# Reshaping a nanobody against a DUF4136 protein

Our target, a DUF4136 domain-containing protein from Sphaerotilaceae: MLFRRLFLIALASSLAACAQAPTQRLAATAQAVKSVRVYAWSNHDPALTAPARDQFVETLRRNGLTSTGVIELPRPLANPKALESLWAERPTDGATHALVLTRQFEQTQGGMRYIRYEAVLWDPATRQLVWLGTLASAASHDPLQTGPRAAHDAAKRAEQLAADLLRGLERDGFFTLSGQAPRDAKGEPIGPTWLPLELR

Our starting binder, a nanobody: EVQLVESGGGLVQPGGSLRLSCAASGRTFRTYTIGWFRQAPGQEREFVALIGPGGLFIDYSDSAKGRFTISRDNAKNTVYLQMNSLKPEDTGVYFCAAAKAFSDNYDYWGQGTQVTVSS

Backbone model:
Amino acid sequence: MLFRRLFLIALASSLAACAQAPTQRLAATAQAVKSVRVYAWSNHDPALTAPARDQFVETLRRNGLTSTGVIELPRPLANPKALESLWAERPTDGATHALVLTRQFEQTQGGMRYIRYEAVLWDPATRQLVWLGTLASAASHDPLQTGPRAAHDAAKRAEQLAADLLRGLERDGFFTLSGQAPRDAKGEPIGPTWLPLELR
Amino acid sequence: EVQLVESGGGLVQPGGSLRLSCAASGRTFRTYTIGWFRQAPGQEREFVALIGPGGLFIDYSDSAKGRFTISRDNAKNTVYLQMNSLKPEDTGVYFCAAAKAFSDNYDYWGQGTQVTVSS
Repeated sequence: MLFRRLFLIALASSLAACAQAPTQRLAATAQAVKSVRVYAWSNHDPALTAPARDQFVETLRRNGLTSTGVIELPRPLANPKALESLWAERPTDGATHALVLTRQFEQTQGGMRYIRYEAVLWDPATRQLVWLGTLASAASHDPLQTGPRAAHDAAKRAEQLAADLLRGLERDGFFTLSGQAPRDAKGEPIGPTWLPLELR
Repeated sequence: EVQLVESGGGLVQPGGSLRLSCAASGRTFRTYTIGWFRQAPGQEREFVALIGPGGLFIDYSDSAKGRFTISRDNAKNTVYLQMNSLKPEDTGVYFCAAAKAFSDNYDYWGQGTQVTVSS
């Protein structure tokens, strides 16, 4: 009890210099998205590889956004034709939009280690990018190291990334949460990953 | 209208490293593909690397692969080119340029920053 209260106090004091991850709608009007196919260049980030990527997919599905899975990219896409070719490989999985996640920087601030992803929502019907977002995860230790503690934290980071995605999509009109926050498997709210202003 | 300003050039010994920055004006920076190009004296401007919106696309010239890394920080409206294992052949003026998303036409160009690799 006391440890959790001290932890919450520390988080509250750091929020004075933090903000939610930025997003930007590119389409003139947003259309609700119910299903995505996720492509990720994660450079083997445990949060978006097996087994923790199942937590990312399940968190989306639990909160009303169907994901057909996370397809790992061995390298960044070179050009738009590469994306169109990847999309054409799975014409019947039911996804309506591509979500492409690209790992950015690992950065350290205030004793926390942040890994951020840029997220791009692509509409194959119009061949247009419709939304950009930043997804963030945080851990108090090296989030790319391996081992049992890293596996547990990878699952939590996967939930953080999914929750940031859902919030970003809702903020810009592409998705509607049924409640005030995305929920984990226990029905508890998944709080936003607050980024220090200098990391935004 | 997009304005681009390069920085980070300089004189470095062979095998050294430099990080170039391309700072851009405006919120629309996030929707642009940013390319790095270089030009040695008496030669045509040549492609080095590009990065698309959200890091969606990343490509390198054959000479840059394995030595250079392009990245972008949309919060700072900046694209970086980390250049490692520099060789005298990398000497030249480095320009950043911007193209609208999914366009191959770079409509906006910076003024360039000099990189000199010399012992």

Let's begin with the site. The nanobody's CDR2 lay along the target loop leading from Pro76 to Pro80 and reached a hydrophobic patch formed by target Leu83, Val100, Val120 and Leu129. CDR3 met target Pro80, Trp122 and Leu129, while CDR1 met target Leu26, Glu118 and Leu132.

Numbering is sequential along each chain and follows no antibody scheme. All structures and outcomes here are computed predictions, plausible but untested by experiment. Each variant was built on and compared with the best design so far, which we'll call the parent.

## 1. G55S/L56N/I58E

Binder Gly55 hydrogen-bonded to target Thr102, Leu56 sat in the hydrophobic patch, and Ile58 rested on target Pro76 while pairing backbones with Leu77. Introducing these changes lowered predicted binding.

Ser55 only grazed the target, and Glu58 kept the old contacts. Asn56 made hydrogen bonds but left target Leu83 and Leu129, perhaps a poor exchange for burying a leucine.

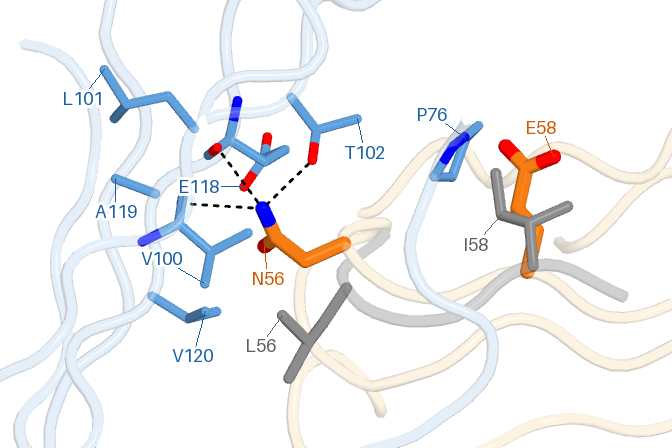
L56N and I58E near target Pro76, Val100, Thr102 and Val120, with old side chains gray, new ones orange and target residues blue. The close-ups each come from a single predicted structure, whose polar contacts are dashed; the discussion ignores those that don't recur across predictions.

## 2. T31I/G55S/F102L

Consider this trio, where binder Thr31 touched target Leu26, Gly55 bonded to target Thr102, and Phe102 met target Pro80, Trp122 and Leu129. Relative to the parent, predicted affinity rose, and this variant became the parent.

Ile31 stayed on target Leu26, Ser55 settled against target Thr102, and Leu102 gave up target Trp122. Isoleucine may suit a leucine neighbour better than threonine does, but no change can be credited alone.

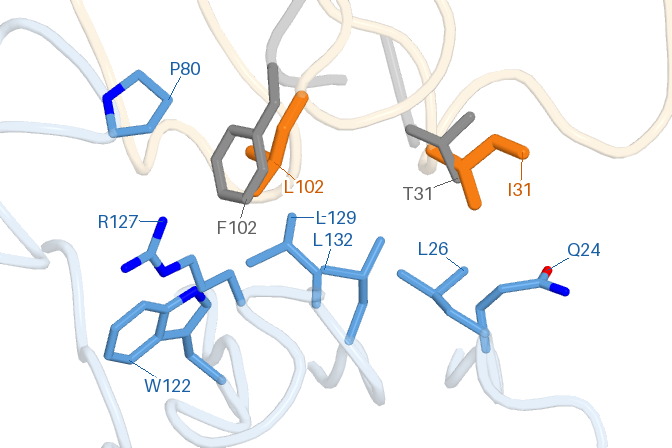
F102L and T31I with target Leu26, Pro80, Trp122 and Leu129.

## 3. G54M/F57T/I58Y

Binder Gly54 skimmed target Thr102, Glu118, Val120 and Leu132, Phe57 lay along target Leu77 through Pro80, and Ile58 held target Pro76 and Leu77. With these changes included, the binder was predicted to fall far short of the parent.

No reliable bound arrangement emerged. Crowding at position 54 and loss of the ring at 57 are both possible causes.

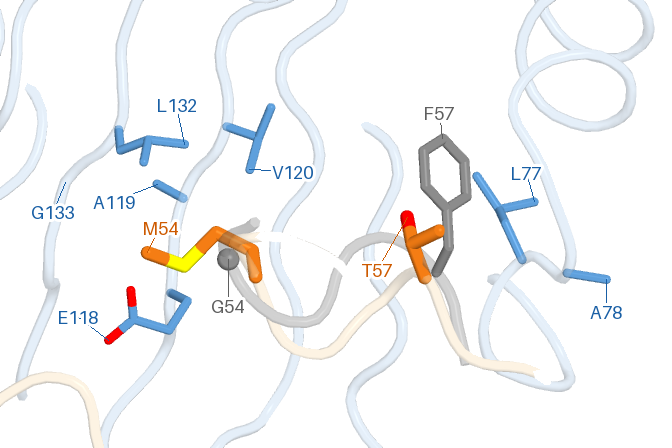
F57T and G54M overlaid on the parent's pose, with target Leu77, Ala78, Glu118 and Leu132.

## 4. S55G/A101L/L102F

Binder Ser55 touched target Thr102, Ala101 had no lasting partner, and Leu102 met target Pro80 and Leu129. The predicted consequence of changing them was greatly weakened binding.

The binder could not be placed with confidence. Gly55 and Phe102 had been tolerated in the starting design, casting suspicion on the bulkier Leu101, though the reversions may also have hurt.

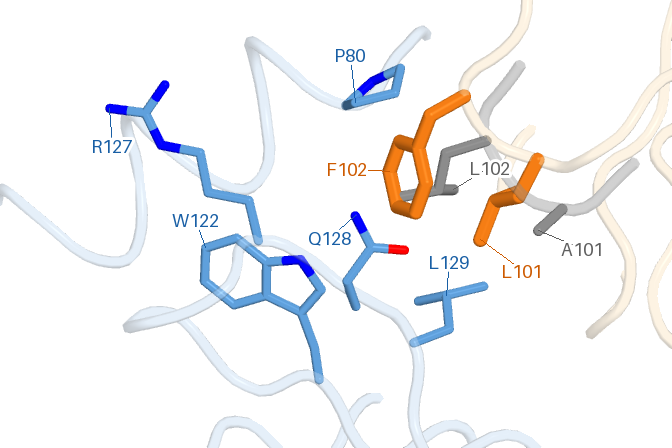
L102F and A101L overlaid on the parent's pose, with target Pro80, Trp122 and Leu129.

## 5. F57H

Here we have a single change, to the binder phenylalanine lining target Leu77, Ala78, Asn79 and Pro80. Once the binder acquired histidine, the modelled complex was far less stable.

Its geometry was too uncertain to assign contacts. A smaller, more polar ring probably covers this largely nonpolar stretch poorly.

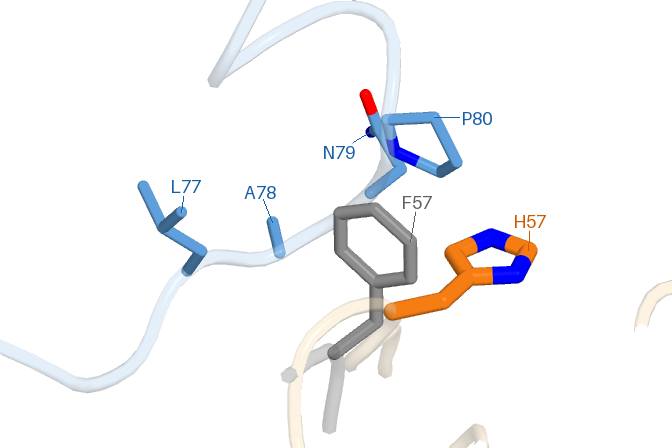
F57H beside target Leu77, Ala78, Asn79 and Pro80.

## 6. R30W/I31T/F57Y

Binder Arg30 formed a salt bridge with target Glu118 and contacted Pro22 and Leu132. Binder Ile31 touched target Leu26, and Phe57 lined the target loop. Introducing the changes reduced predicted binding.

Trp30 spread over target Pro22 through Gln24, Leu132 and Gly133, while Thr31 and Tyr57 kept the old partners. Losing the salt bridge or isoleucine's nonpolar surface may have outweighed the added packing.

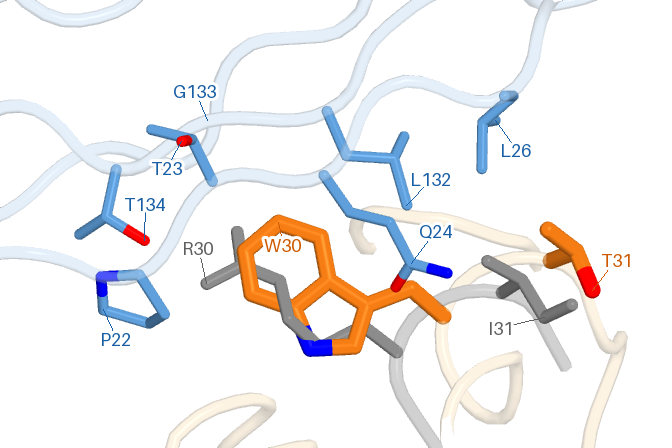
R30W and I31T with target Pro22, Gln24, Leu26 and Leu132.

## 7. R30H/F57W/L102S

Now consider replacing binder Arg30 at target Glu118, Phe57 on the target loop, and Leu102 at target Pro80 and Leu129. Predicted affinity dropped far below the parent's.

There was no trustworthy pose to inspect. Tryptophan may have been too large, or serine too polar for its hydrophobic surroundings.

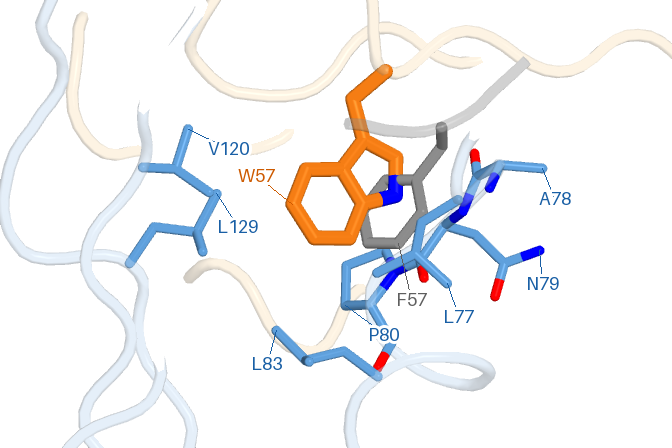
F57W with target Leu77, Pro80, Leu83 and Leu129.

## 8. R27Y/R30H/L56V

Binder Arg27 brushed target Gln24, Arg30 paired with target Glu118, and Leu56 covered target Val100, Val120 and Leu129. Carrying these changes, the binder was expected to underperform the parent.

The binder shifted, and Ile31 left target Leu26. Tyr27 found no steady partner, His30 hydrogen-bonded to target Gln24, and Val56 lost target Leu129 while gaining Glu118 and Ala119. Valine may be too short to span the patch.

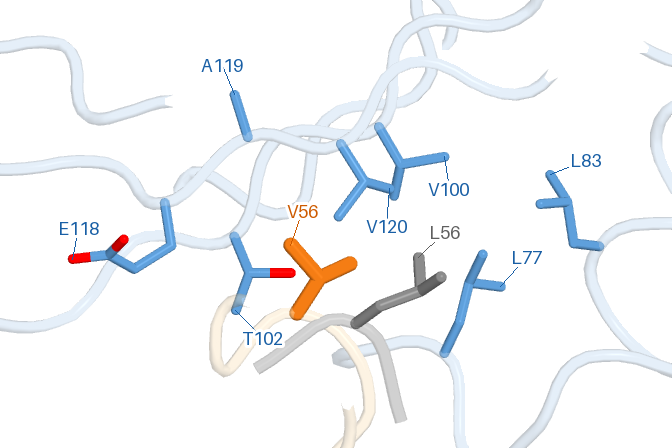
L56V among target Val100, Thr102, Glu118 and Val120.

## 9. R30K/S55A/F57S

Binder Arg30, Ser55 and Phe57 contacted target Glu118, Thr102 and the loop, respectively. The computed consequence of replacing them was much weaker binding.

No dependable complex was obtained. The first two changes were chemically mild, so, recalling F57H, we might suspect the missing phenyl ring.

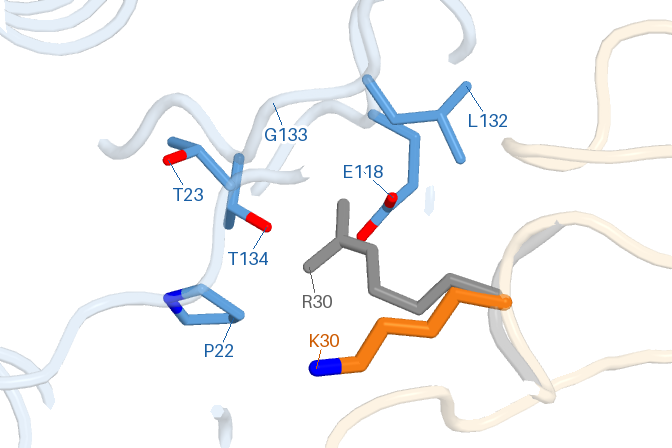
R30K overlaid on the parent's pose, with target Pro22, Glu118 and Leu132.

## 10. G54V/L56F/I58T

Binder Gly54 lay close to the target's strands, Leu56 occupied the hydrophobic patch, and Ile58 held target Pro76 and Leu77. With the new residues in place, the complex was predicted to be far less stable.

The binder's position was unresolved. Extra bulk at 54 and 56 could have kept CDR2 from seating.

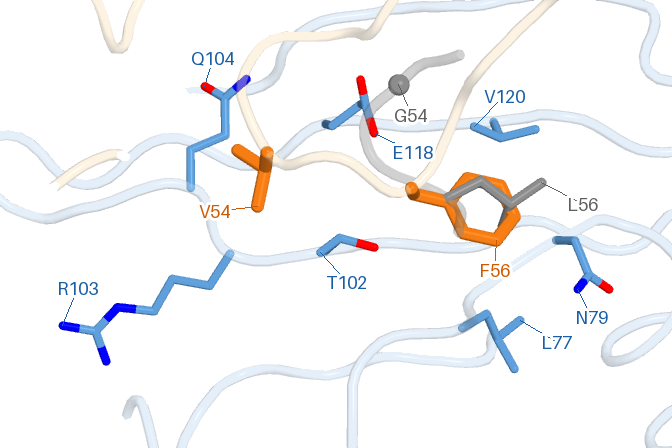
L56F and G54V with target Leu77, Thr102, Glu118 and Val120.

## 11. S55A/F57Y/L102I

Binder Ser55 touched target Thr102, Phe57 followed the target loop, and Leu102 met target Pro80 and Leu129. Introducing these changes left predicted binding about the same, and the parent was retained.

Tyr57 preserved the loop contacts, and Ala55 engaged target Thr102, Gln104 and Glu118. Ile102 had no stable contact, and binder Arg30 lost its salt bridge. Gains and losses may have cancelled.

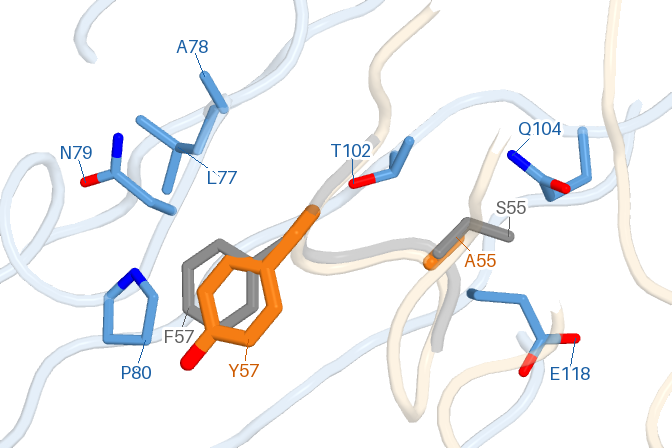
F57Y and S55A with target Leu77, Pro80, Thr102 and Gln104.

## 12. I31S/G54L/S55Y

Consider next binder Ile31 on target Leu26, and binder Gly54 and Ser55 near target Thr102. With all three replaced, predicted affinity was far lower than the parent's.

No convincing pose remained. Large side chains may not fit where this CDR2 turn approaches the target's strands.

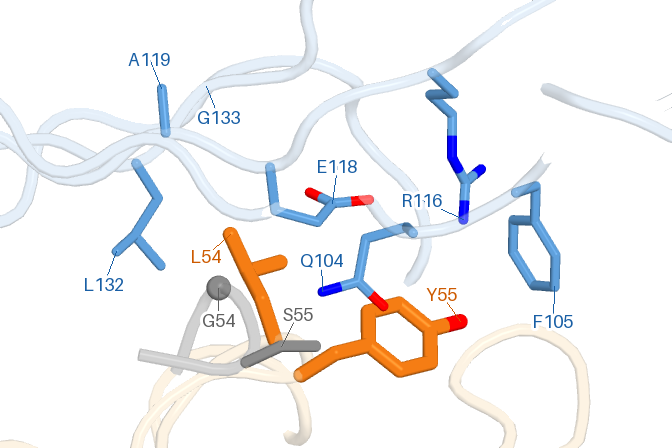
S55Y and G54L with target Gln104, Arg116, Glu118 and Leu132.

## 13. L102M

Binder Leu102 rested against target Pro80 and Leu129. With methionine there, the binder was predicted to outbind the parent, and it became the new parent.

Met102 kept both partners and added target Trp122. The original phenylalanine had reached that residue too, so the advantage may lie in how a flexible, unbranched chain fits this hydrophobic surface.

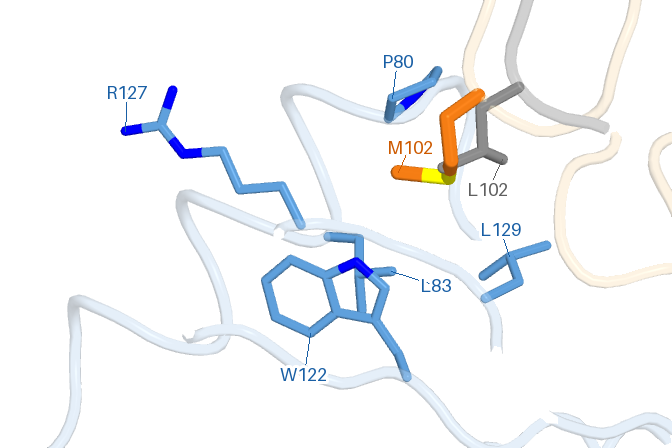
L102M with target Pro80, Leu83, Trp122 and Leu129.

## 14. S55G/M102F/Y106F

Binder Ser55 now hydrogen-bonded to target Thr102 and Gln104, Met102 touched target Pro80, Trp122 and Leu129, and Tyr106 had no regular partner. The predicted consequence of these changes was sharply weakened binding.

The binder moved, with Gly55 and Phe106 making no lasting contact and Phe102 retaining only target Leu129. Variant 4 shared the reversions at 55 and 102, suggesting that one or both contributed.

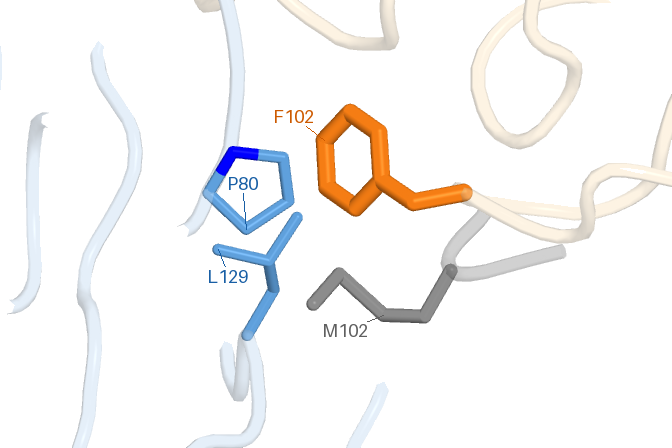
M102F with target Pro80 and Leu129, the parent overlaid on the variant's pose.

## 15. R30L/A101G/D104E

In this parent, binder Arg30 only brushed the target around Gln24 and Leu132, with no salt bridge. Binder Ala101 touched target Leu129, and Asp104 had no consistent contact. Once the binder acquired these changes, the modelled complex was more stable, giving us a new parent.

Leu30 nestled against target Gln24 and Leu132. Gly101 nearly withdrew from target Leu129, while Glu104 reached target Pro80 and hydrogen-bonded to the backbone of Lys81. Binder Met102 also gained target Leu83 and Glu84. Better CDR1 packing and glutamate's longer reach could both have helped, though neither was tested alone.

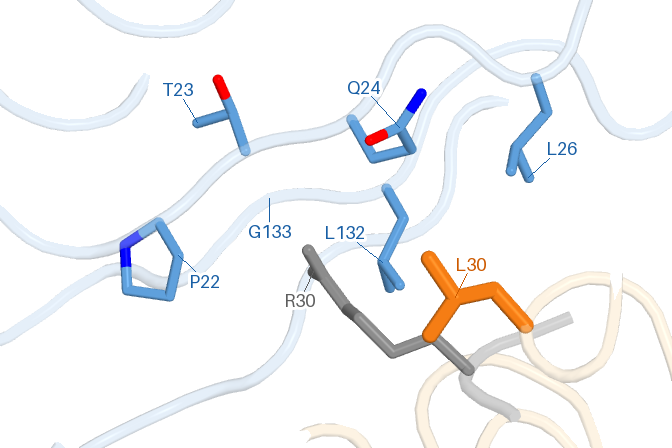
R30L with target Pro22, Gln24, Leu26 and Leu132.

## 16. F57L

Binder Phe57 still lay along target Leu77 through Pro80. Introducing leucine greatly lowered predicted binding.

The variant had no well-defined placement. Because leucine is also nonpolar, this position seems to need a broad, flat ring as well as hydrophobicity.

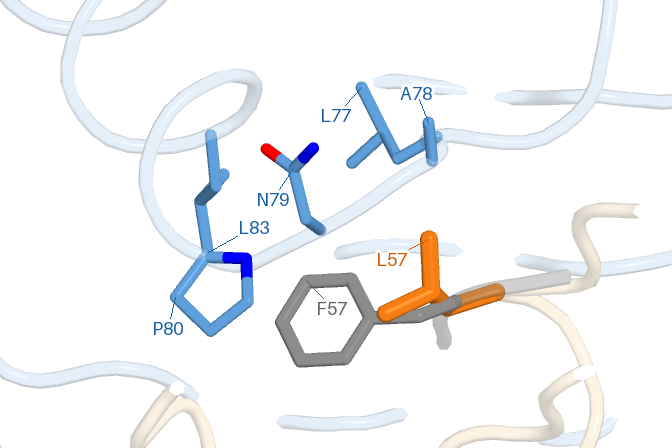
F57L overlaid on the parent's pose, with target Leu77, Ala78, Asn79 and Pro80.

## What this target wants

Variant 15 was the best overall, carrying R30L/T31I/G55S/A101G/F102M/D104E, and was predicted to bind far better than the starting design.

Its sequence: EVQLVESGGGLVQPGGSLRLSCAASGRTFLIYTIGWFRQAPGQEREFVALIGPGSLFIDYSDSAKGRFTISRDNAKNTVYLQMNSLKPEDTGVYFCAAAKGMSENYDYWGQGTQVTVSS

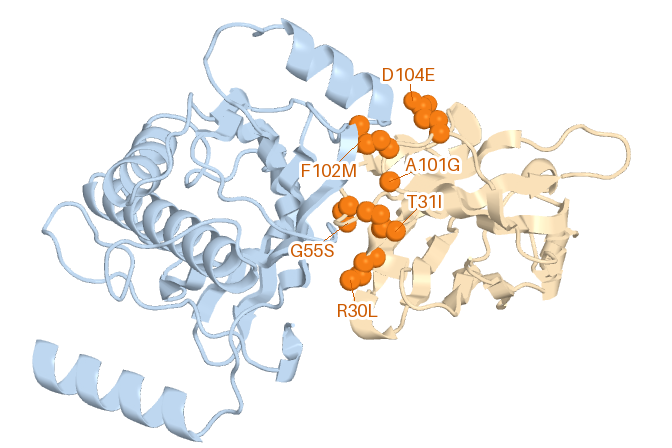
The whole final complex, with the target pale blue, the binder pale orange and side chains that differ from the start as orange spheres.

So what should we take away? The predictions favor an interface centred on CDR2, with Phe57 along the target loop, Leu56 in the hydrophobic patch, and Ile58 pairing backbones with target Leu77. In CDR3, they favor a flexible, hydrophobic methionine at 102, against target Pro80, Trp122 and Leu129. Our clearest evidence concerns binder positions 57 and 102, which were changed singly.

With less certainty, they favor aliphatic residues at binder positions 30 and 31, small ones at 54, 55 and 101, and a glutamate at 104 reaching the target's helix.

They argue against bulk at binder positions 54 and 55, and against making Leu56 polar, shorter or larger, although those changes always came with others. Above all, they favor keeping the phenyl ring at 57: tyrosine preserved its contacts, but every variant with another replacement was predicted to bind far more weakly.